What does a small protein need in order to hold this site? The target is a thioesterase from Actinomycetes, and the sequence shown may be only one domain of it. Every structure and outcome here is computed; nothing has been measured.

Target sequence: MGRTTDRFTPVTSTAHPSFAQLVDLPAYAEQPVPVAFEDNNGHLNVRHYLGIGSEGLDESLVDLGIPMDWPLREGHACFAAEHHVTYLHELRTGDRMSVRVRLLGRSERAAHALVYILDETHERVSAVFEEIFLHIDLSDRRTAPWPADVAANLDRRIAEHAALPFEAATSGSLALR

What chemical problem does the site pose? It is mixed. Phe8 and Pro10 offer greasy surface on a loop, Arg7 and Arg47 carry positive charge, and Glu82 carries negative charge. The strand from Ala81 to Tyr87 has backbone groups that another strand can pair with. A binder has to satisfy all of these at once, with charges facing their opposites and nonpolar side chains covering nonpolar ones.

Starting binder sequence: GNYKDYSLDDFEYDPEDDSLVLDINDNVSVILEDLGPEKAMAIVRMENDEGMILSDHFKPILWDELEDYLDEVQAAF

A model of the two together, with the target as the first chain:
Amino acid sequence: MGRTTDRFTPVTSTAHPSFAQLVDLPAYAEQPVPVAFEDNNGHLNVRHYLGIGSEGLDESLVDLGIPMDWPLREGHACFAAEHHVTYLHELRTGDRMSVRVRLLGRSERAAHALVYILDETHERVSAVFEEIFLHIDLSDRRTAPWPADVAANLDRRIAEHAALPFEAATSGSLALR
Amino acid sequence: GNYKDYSLDDFEYDPEDDSLVLDINDNVSVILEDLGPEKAMAIVRMENDEGMILSDHFKPILWDELEDYLDEVQAAF
């Protein structure tokens, strides 16, 4: 029996949490879909979903000791190693959106998150952005262990998110090392 | 399966997105975005039969890894 599938196959939409399950998580990147991000059909252009999800993820990490200006202040960064995005429902120009984040786990040098882009106007999940991100020490531009306080904050948030009363539906294509 | 020996020459340029596109089959494409002299962002895009984009998988690769990466993508589909 061959395995030809899981690394690139999307998780089915029926496996993802509902809007109702996700709205109790803190909201990030709250904004209407800007007209500047519009495709030819009045919808959010696919090219902008990754940026929106990344903005929300970055906002969610601030309270964990990863401020927006971490590179300038501390010489540290988070770099994406790999992403998977599942597109469920289009957002239209002017629809209100938010980002909700579920941290799944970490290694010594990396972390794994699900990032939900919600359509607040139509009360549905628009996209699921999944990411492995790496801690980088900018002095040598190599991966480095998480600082101890950040690691502790990540572990606490991961434990809080693991207790949520709904399943995390991952793509199956990303894994911590 | 029916592996084809793809190379960079098989990609078509999309000037609107400044990217290179290769169709693996009716539902799967590989898109390359230039990240500099050594690296590309490789995107595996899946679409349904109506042309709706279902998912994108993003991974930075070295240009030297491209043919091995395309073999891996073909093996998955």

What does this binder look like at the outset? It is a 77-residue minibinder. Its strand 5 (around residues 54 to 59) pairs with the target's strand, while strand 4 and the C-terminal helix sit near the target's Phe8.

Could you give me your best estimate of whether Lys39Ala/Glu47Ile strengthens, weakens or preserves binding to the target? Both binder residues are on strand 4, and neither has a steady contact with the target.

Result: Weakens, by this estimate, and by a large margin. The working design stays as it was. The model settles on no trustworthy arrangement for this variant, so there are no new contacts to read. The old contacts don't explain the drop either, since neither residue was touching the target.

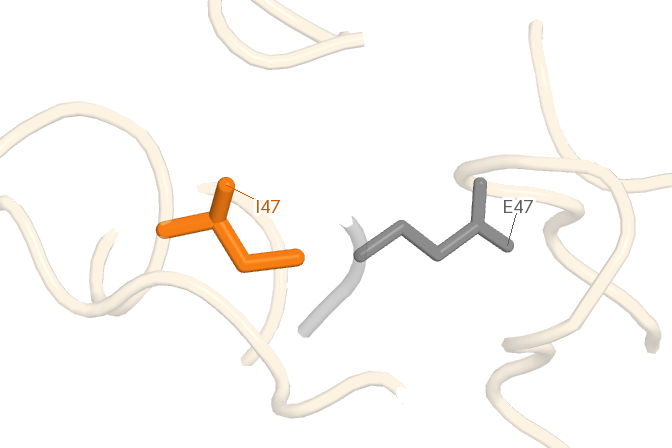
Close-up of Glu47Ile laid onto the earlier design's pose, with the old side chain in gray and the new one in orange; no target residue, which would be blue, is close enough to be drawn. Each close-up shows one of several predicted models, with close polar atoms joined by dashes; the text goes by what most predictions agree on, which may be fewer bonds.

Does the Ser55Lys/Glu72Arg/Ala76Val/Phe77Arg variant hold on to the target more tightly? In the binder, Ser55 lightly touches the target's His84, Val85, Thr86 and Tyr87 from strand 5. Near the C-terminus, Glu72 lies against the target's Arg7, Phe77 covers Phe8, and Ala76 grazes Phe8.

Result: Seemingly not; its predicted grip is far looser, and the working design is kept. No reliable pose emerges. One likely factor is charge, because Arg72 would bring a positive side chain toward the target's Arg7, but the four mutations can't be separated.

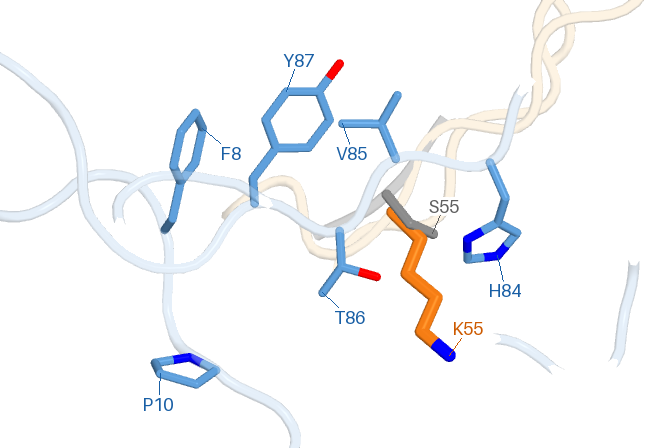
Close-up of Ser55Lys, with the target's Phe8, Pro10, His84, Val85, Thr86 and Tyr87.

Is it true, as my colleague thinks, that the Lys59Pro/Tyr69Phe variant of the binder is predicted to bind the target more poorly than the working design? Lys59, on strand 5, lies against the target's Glu82, and Tyr69, on the helix, just reaches Phe8.

Result: Yes, your colleague is right, as far as the prediction goes: the modelled binding is plainly worse, and the working design doesn't change. The variant's pose is too uncertain to list contacts. Proline fits poorly within strands, so it may be what disturbs strand 5, though Tyr69Phe came along with it.

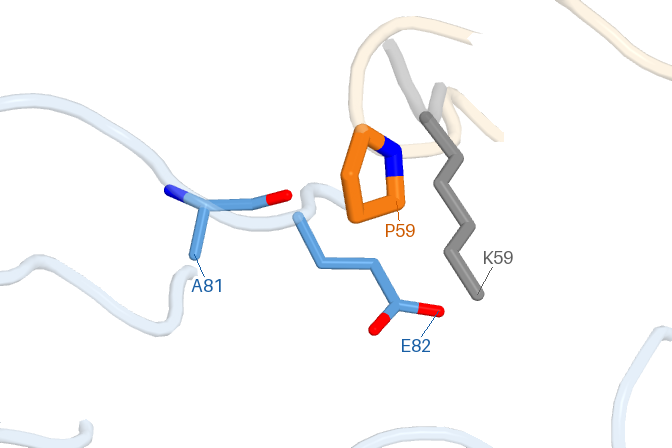
Close-up of Lys59Pro laid onto the earlier design's pose, with the target's Ala81 and Glu82.

Could you give me your best estimate of whether Asp17Glu/Met46Val strengthens, weakens or preserves binding? The binder's Asp17, in a loop, forms a salt bridge with the target's Arg47. Met46, on strand 4, rests against Pro10.

Result: Strengthens, by this estimate, and both mutations are carried forward. Glu17 keeps the salt bridge with Arg47, while Val46 leaves Pro10 and only grazes Phe8. These contacts don't account for the gain, and the trial doesn't show which mutation brings it.

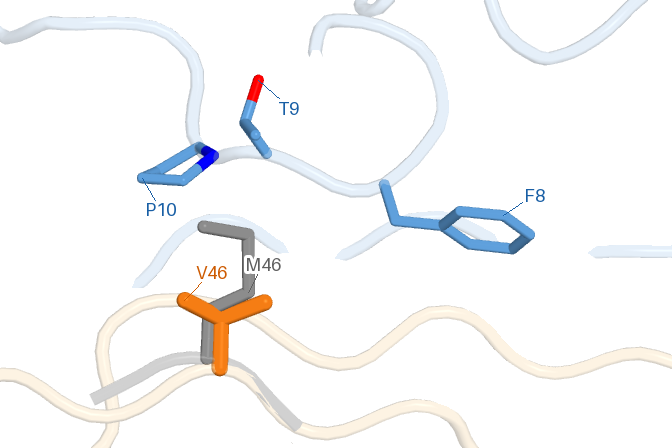
Close-up of Met46Val, with the target's Phe8, Thr9 and Pro10.

Does the Val46Phe/Asp56Ile variant hold on to the target more tightly? Val46 has only that slight touch on Phe8. Asp56, on strand 5, does much more: its backbone hydrogen-bonds with the backbone of the target's Val85, and it also hydrogen-bonds to Tyr87 and packs against it.

Result: Seemingly not; the predicted grip loosens greatly, and the working design stands. The model gives no dependable pose. Isoleucine's side chain can't hydrogen-bond to Tyr87 as aspartate's can, which may be part of the loss, but Val46Phe can't be ruled out as a cause.

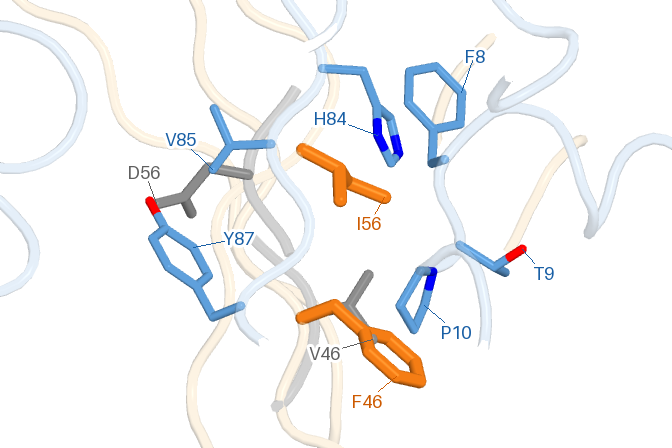
Close-up of Asp56Ile and Val46Phe laid onto the earlier design's pose, with the target's Phe8, Thr9, Pro10, His84, Val85 and Tyr87.

Is it true, as my colleague thinks, that the Asp5Asn/Glu17Asp/Phe58Ile/Lys59Ile variant is expected to be a poorer binder than the working design? Asp5 has no steady contact, and Glu17 bridges to the target's Arg47. Phe58 packs on Leu50, His83 and Val85 and pairs with His83 through its backbone. Lys59 lies on Glu82 but also close to Arg7, a like charge.

Result: No, its predicted binding is stronger, and all four mutations are carried forward. Asp17 keeps the salt bridge. Ile58 keeps the backbone pairing and its contact with Leu50 and His83 but gives up Val85, and Ile59 still covers Glu82. Removing a positive charge from beside Arg7 may help, though the four changes are not separated.

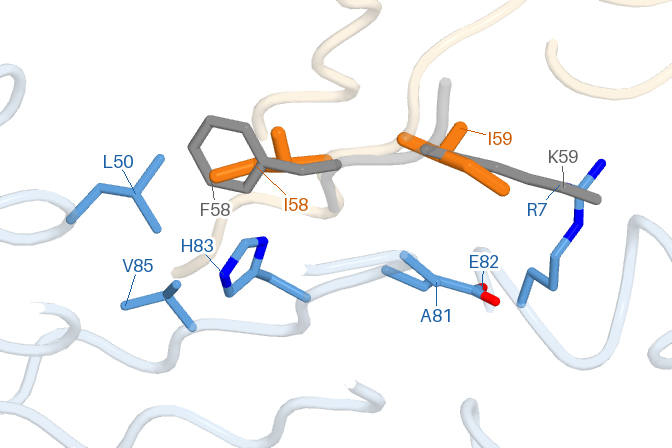
Close-up of Phe58Ile and Lys59Ile, with the target's Arg7, Leu50, Ala81, Glu82, His83 and Val85.

Could you give me your best estimate of whether Arg45Glu/Ala76Gln strengthens, weakens or preserves binding? The binder's Arg45 makes slight contact with the target's Val46. Ala76, on the helix, now packs against Phe8.

Result: Weakens, by this estimate, and severely; the working design is retained. No pose can be trusted here. Glutamine is larger and more polar than alanine, which may suit the space beside Phe8 badly, but the charge reversal at position 45 came with it.

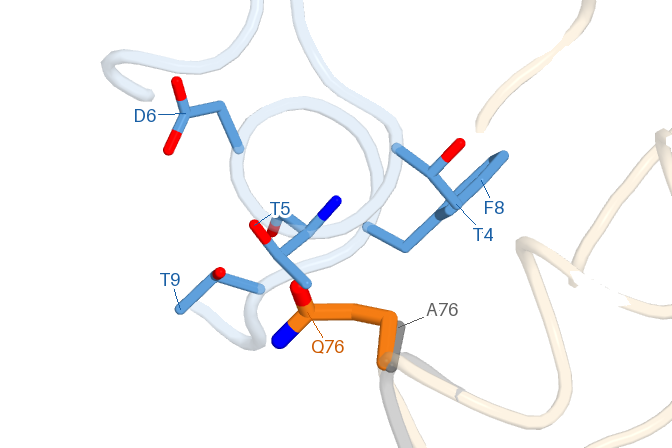
Close-up of Ala76Gln laid onto the earlier design's pose, with the target's Thr4, Thr5, Asp6, Phe8 and Thr9.

Does the Asp17Glu/Ala76Val variant hold on to the target more tightly? Asp17 bridges to the target's Arg47, and Ala76 packs on Phe8.

Result: Seemingly not; the modelled grip is much looser, and the working design stays. Glu17 keeps its salt bridge, but Val76 has no steady contact, and the binder's His57 loses its packing on Arg7. Valine may be too bulky for this spot beside Phe8. Glutamate at position 17 has already featured in a working design, which makes it a less likely culprit.

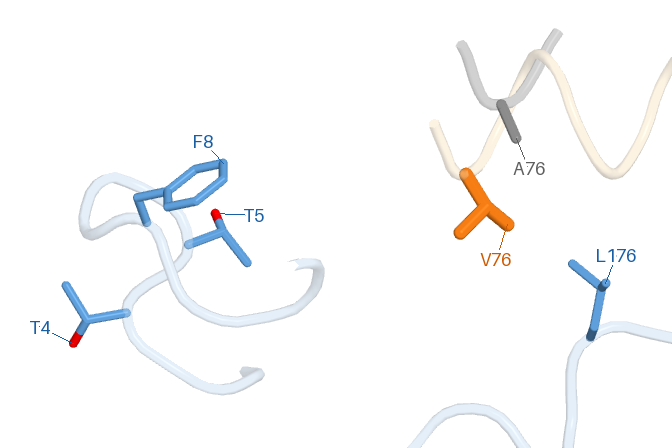
Close-up of Ala76Val, with the target's Thr4, Thr5, Phe8 and Leu176.

Is it true, as my colleague thinks, that the Leu54Phe/Ile58His variant is predicted to bind less well than the working design? Both residues are on strand 5 and pair through their backbones, Leu54 with the target's Tyr87 and Ile58 with His83. Ile58 also packs on Leu50 and His83.

Result: Yes, your colleague is right according to the model, and the loss is large. The working design is unchanged. The pose isn't clear enough to say which contacts survive. Histidine is more polar than isoleucine and so may be a poorer match for Leu50, though Leu54Phe could matter as much.

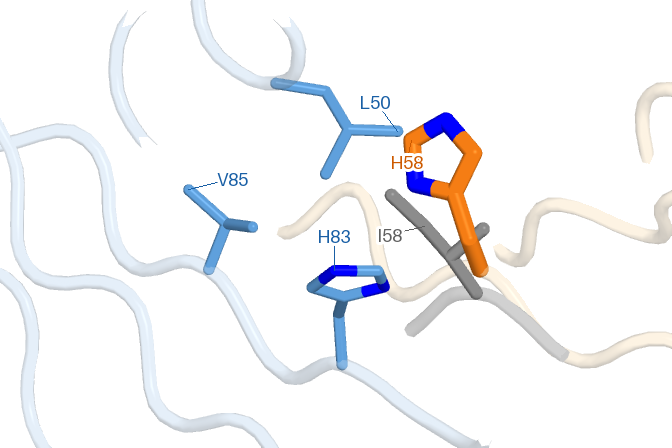
Close-up of Ile58His laid onto the earlier design's pose, with the target's Leu50, His83 and Val85.

Could you give me your best estimate of whether Val44Tyr/His57Thr/Tyr69Phe/Val73Trp strengthens, weakens or preserves binding? Val44, Tyr69 and Val73 all pack on the target's Phe8. His57 packs on Arg7, Phe8 and Glu82 and hydrogen-bonds to Glu82.

Result: Weakens, by this estimate, and heavily, so nothing is carried forward. Tyr44 still covers Phe8, but Phe69 and Trp73 have no steady contact, and Thr57 only brushes Glu82, His83 and His84. The binder's Glu72 also loses its salt bridge with Arg7. Tryptophan's bulk may push the helix out of place, but with four changes this is only a guess.

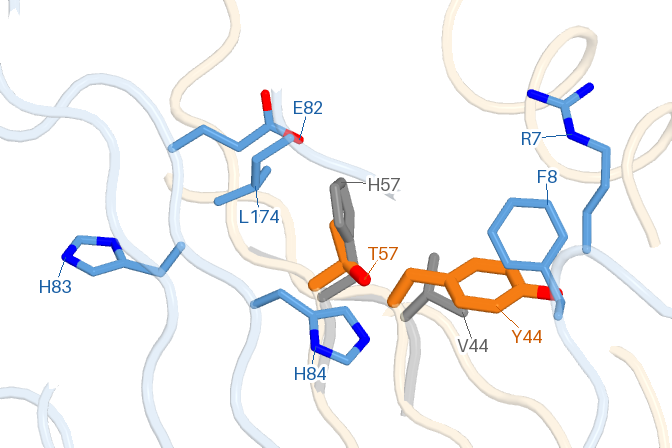
Close-up of His57Thr and Val44Tyr, with the target's Arg7, Phe8, Glu82, His83, His84 and Leu174.

Does the Val44Gln/Leu54Met/Asp56Glu/His57Tyr variant hold on to the target more tightly? Val44 packs on Phe8, and Leu54 pairs with Tyr87 through its backbone. Asp56 holds Val85 and Tyr87, and His57 reaches Arg7, Phe8 and Glu82.

Result: Seemingly not; its predicted grip loosens plainly, and the working design holds its place. Met54 and Glu56 keep the contacts of the residues they replace. Tyr57 keeps the hydrogen bond to Glu82 and adds Leu174, but leaves Arg7 and Phe8. Gln44 merely grazes Thr4, Tyr69 and Val73 come away from Phe8, and Glu72 loses Arg7. Polar glutamine is probably a weaker partner for Phe8 than valine.

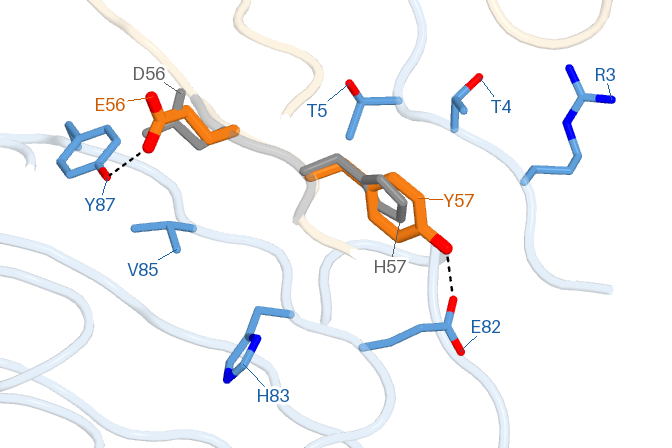
Close-up of His57Tyr and Asp56Glu, with the target's Arg3, Thr4, Thr5, Glu82, His83, Val85 and Tyr87.

Is it true, as my colleague thinks, that the Leu54Gln/Ser55Thr variant has poorer predicted binding than the working design? Leu54 contributes its backbone pairing with the target's Tyr87, and Ser55 lightly touches His84, Val85, Thr86 and Tyr87.

Result: No, the model expects stronger binding, and both mutations are carried forward. Gln54 keeps the backbone pairing, and Thr55 now packs on Pro10, His84 and Thr86. Threonine's extra methyl group plausibly gives it more surface to pack with, though Leu54Gln may contribute too.

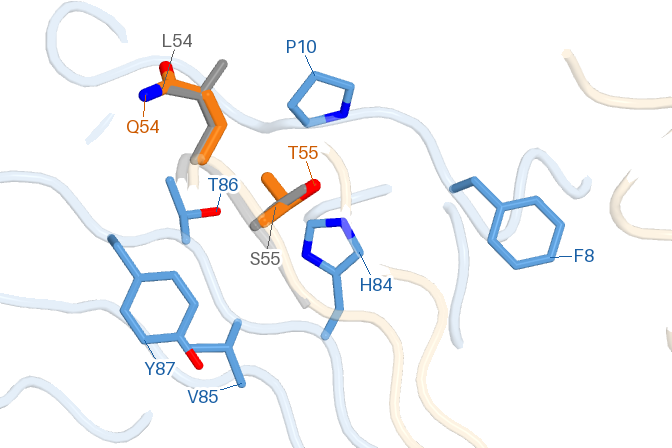
Close-up of Ser55Thr and Leu54Gln, with the target's Phe8, Pro10, His84, Val85, Thr86 and Tyr87.

Could you give me your best estimate of whether Val46Met/Ala76Ser strengthens, weakens or preserves binding? Val46 now has no steady contact with the target, while Ala76 packs on Phe8.

Result: Preserves it, by this estimate. With no clear gain, the working design is left alone. Met46 packs on Pro10, and Ser76 stays on Phe8. Serine is only slightly larger than alanine, which may be why it is tolerated.

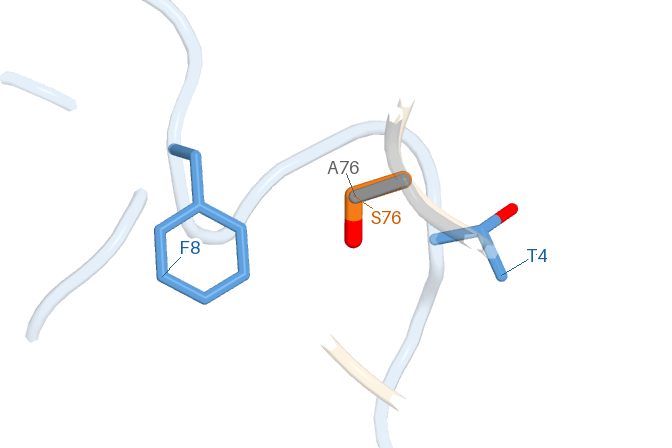
Close-up of Ala76Ser, with the target's Thr4 and Phe8.

Does the Pro37Asp/Ala76Ser variant hold on to the target more tightly? Pro37 is in a loop without steady contact, and Ala76 packs on the target's Phe8.

Result: Seemingly not; its predicted grip stays similar, and the working design is kept. Asp37 also makes no steady contact, and Ser76 packs on Asp6 as well as Phe8. The small side chain at position 76 again appears to fit.

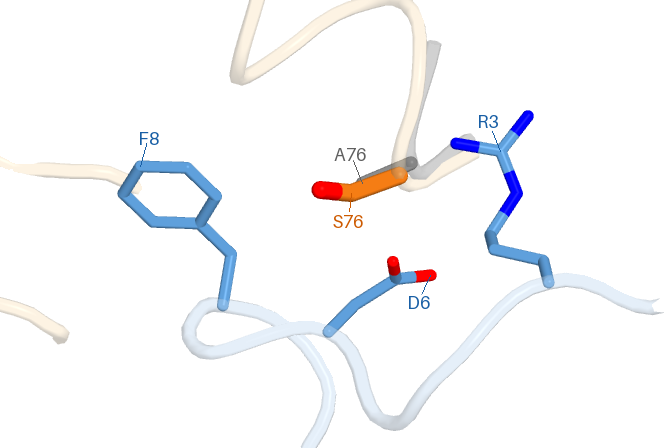
Close-up of Ala76Ser, with the target's Arg3, Asp6 and Phe8.

Is it true, as my colleague thinks, that the Asp56Ser/His57Trp variant is predicted to be a weaker binder than the working design? Asp56 pairs with Val85 through its backbone and also holds Tyr87. His57 packs on Arg7, Phe8 and Glu82, with a hydrogen bond to Glu82.

Result: Yes, your colleague is right, by this prediction, and the drop is large. The working design remains. Ser56 keeps the backbone pairing but loses Tyr87. Trp57 packs on Phe8, Thr9, Pro10 and His84 and hydrogen-bonds to Ser173 and the backbone of Arg7, but gives up Glu82. Nearby, Thr55 trades its packing on His84 and Thr86 for hydrogen bonds to His84 and the backbone of Val85. The new contacts evidently don't compensate, perhaps because the polar links to Tyr87 and Glu82 are gone.

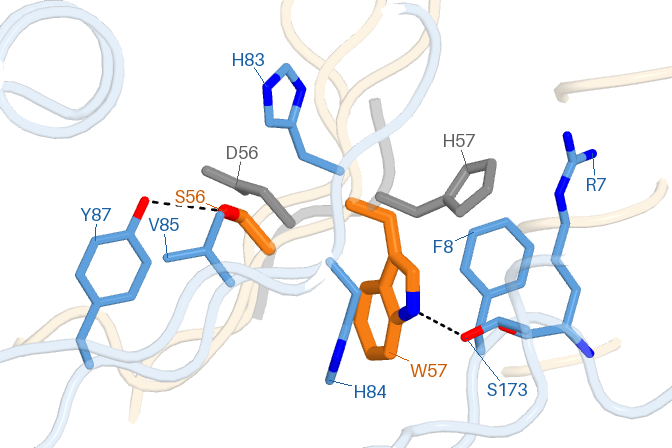
Close-up of His57Trp and Asp56Ser, with the target's Arg7, Phe8, His83, His84, Val85, Tyr87 and Ser173.

Could you give me your best estimate of whether Ile53Arg/Glu72Met strengthens, weakens or preserves binding? Ile53, in a loop, packs on the target's Val46 and Tyr87, and Glu72 forms a salt bridge with Arg7.

Result: Weakens, by this estimate, and by a wide margin; the working design stays. The model finds no convincing pose. Methionine has no charge to offer Arg7, which may explain some of the loss, but Ile53Arg is an equally open suspect.

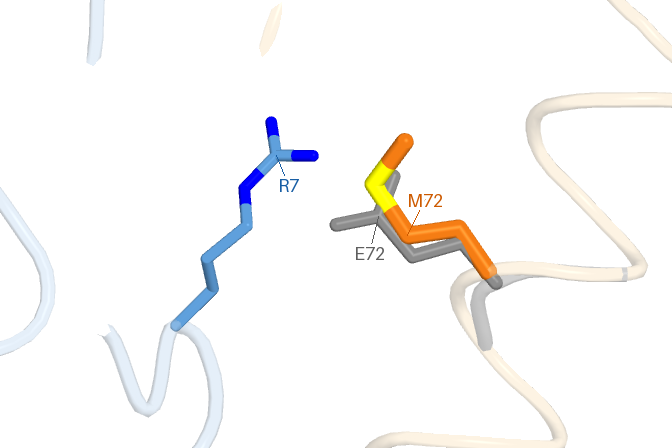
Close-up of Glu72Met laid onto the earlier design's pose, with the target's Arg7.

Does the Gln54Leu/Thr55Ser/Ile58Tyr/Ile59Lys variant hold on to the target more tightly? Gln54 and Ile58 pair through their backbones with Tyr87 and His83, and Ile58 also packs on His83. Thr55 packs on Pro10, His84 and Thr86, and Ile59 covers Glu82.

Result: Seemingly not; the predicted grip is plainly looser, and the working design is unchanged. Both backbone pairings survive. Leu54 adds Pro10, Tyr58 reaches Leu50, His83 and Val85, and Ser55 keeps Pro10 and hydrogen-bonds to the backbone of Phe8. The binder's His57 also gains His84. Lys59 still covers Glu82 but again sits near Arg7, and that like charge may count against it, although four positions changed.

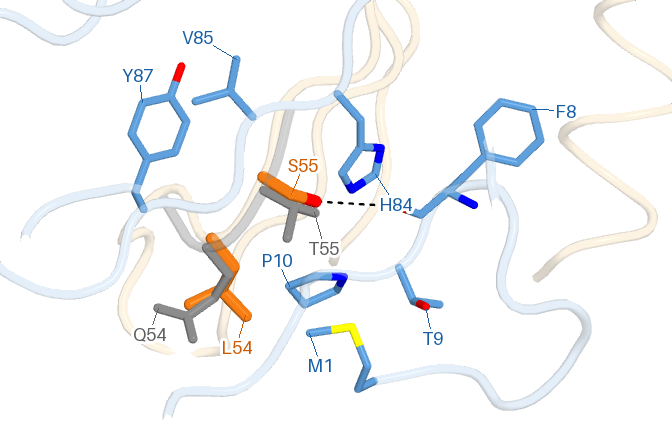
Close-up of Thr55Ser and Gln54Leu, with the target's Met1, Phe8, Thr9, Pro10, His84, Val85 and Tyr87.

Which design comes out best overall? It is the working design that includes Leu54Gln/Ser55Thr. It differs from the starting binder by Asp5Asn, Met46Val, Leu54Gln, Ser55Thr, Phe58Ile and Lys59Ile, with position 17 back to aspartate. Its predicted binding is far better than the start's, and its modelled interface is confident.

Final binder sequence: GNYKNYSLDDFEYDPEDDSLVLDINDNVSVILEDLGPEKAMAIVRVENDEGMIQTDHIIPILWDELEDYLDEVQAAF

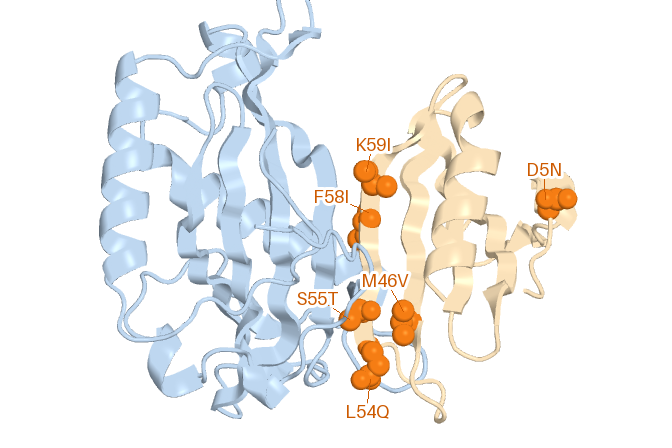
The whole final complex, with the target in pale blue, the binder in pale orange, and the side chains that differ from the start as orange spheres.

So what does this target want from a binder? The predictions favor a strand along the target's His83 to Tyr87, paired through the backbones of binder positions 54, 56 and 58. Position 54 keeps that pairing with leucine, methionine or glutamine. Threonine at 55 and isoleucine at 58 and 59 belong to the best design, while lysine at 59 puts a positive charge near Arg7, which may be unwelcome.

Acids matter at three places. Position 17 can be aspartate or glutamate, since both keep the salt bridge with Arg47. Glutamate at 72 answers Arg7, and aspartate at 56 holds Tyr87. Glutamate at 56 keeps the same contacts, but was tried only within a weaker combination. Histidine at 57 links to Glu82, and none of its tested replacements came in a variant predicted to do better.

Around Phe8, the predictions favor valine at 44 and 73, phenylalanine at 77, and a small residue at 76, where alanine and serine look interchangeable while valine and glutamine appeared only in much weaker variants. Isoleucine at 53 covers Val46 and Tyr87. Position 46 seems to accept valine or methionine.

The things to avoid, as far as the predictions go, are positive charge facing Arg7, bulk at 76, and proline in the pairing strand. Most of these lessons come from mutations made together, so they are leads to test one at a time.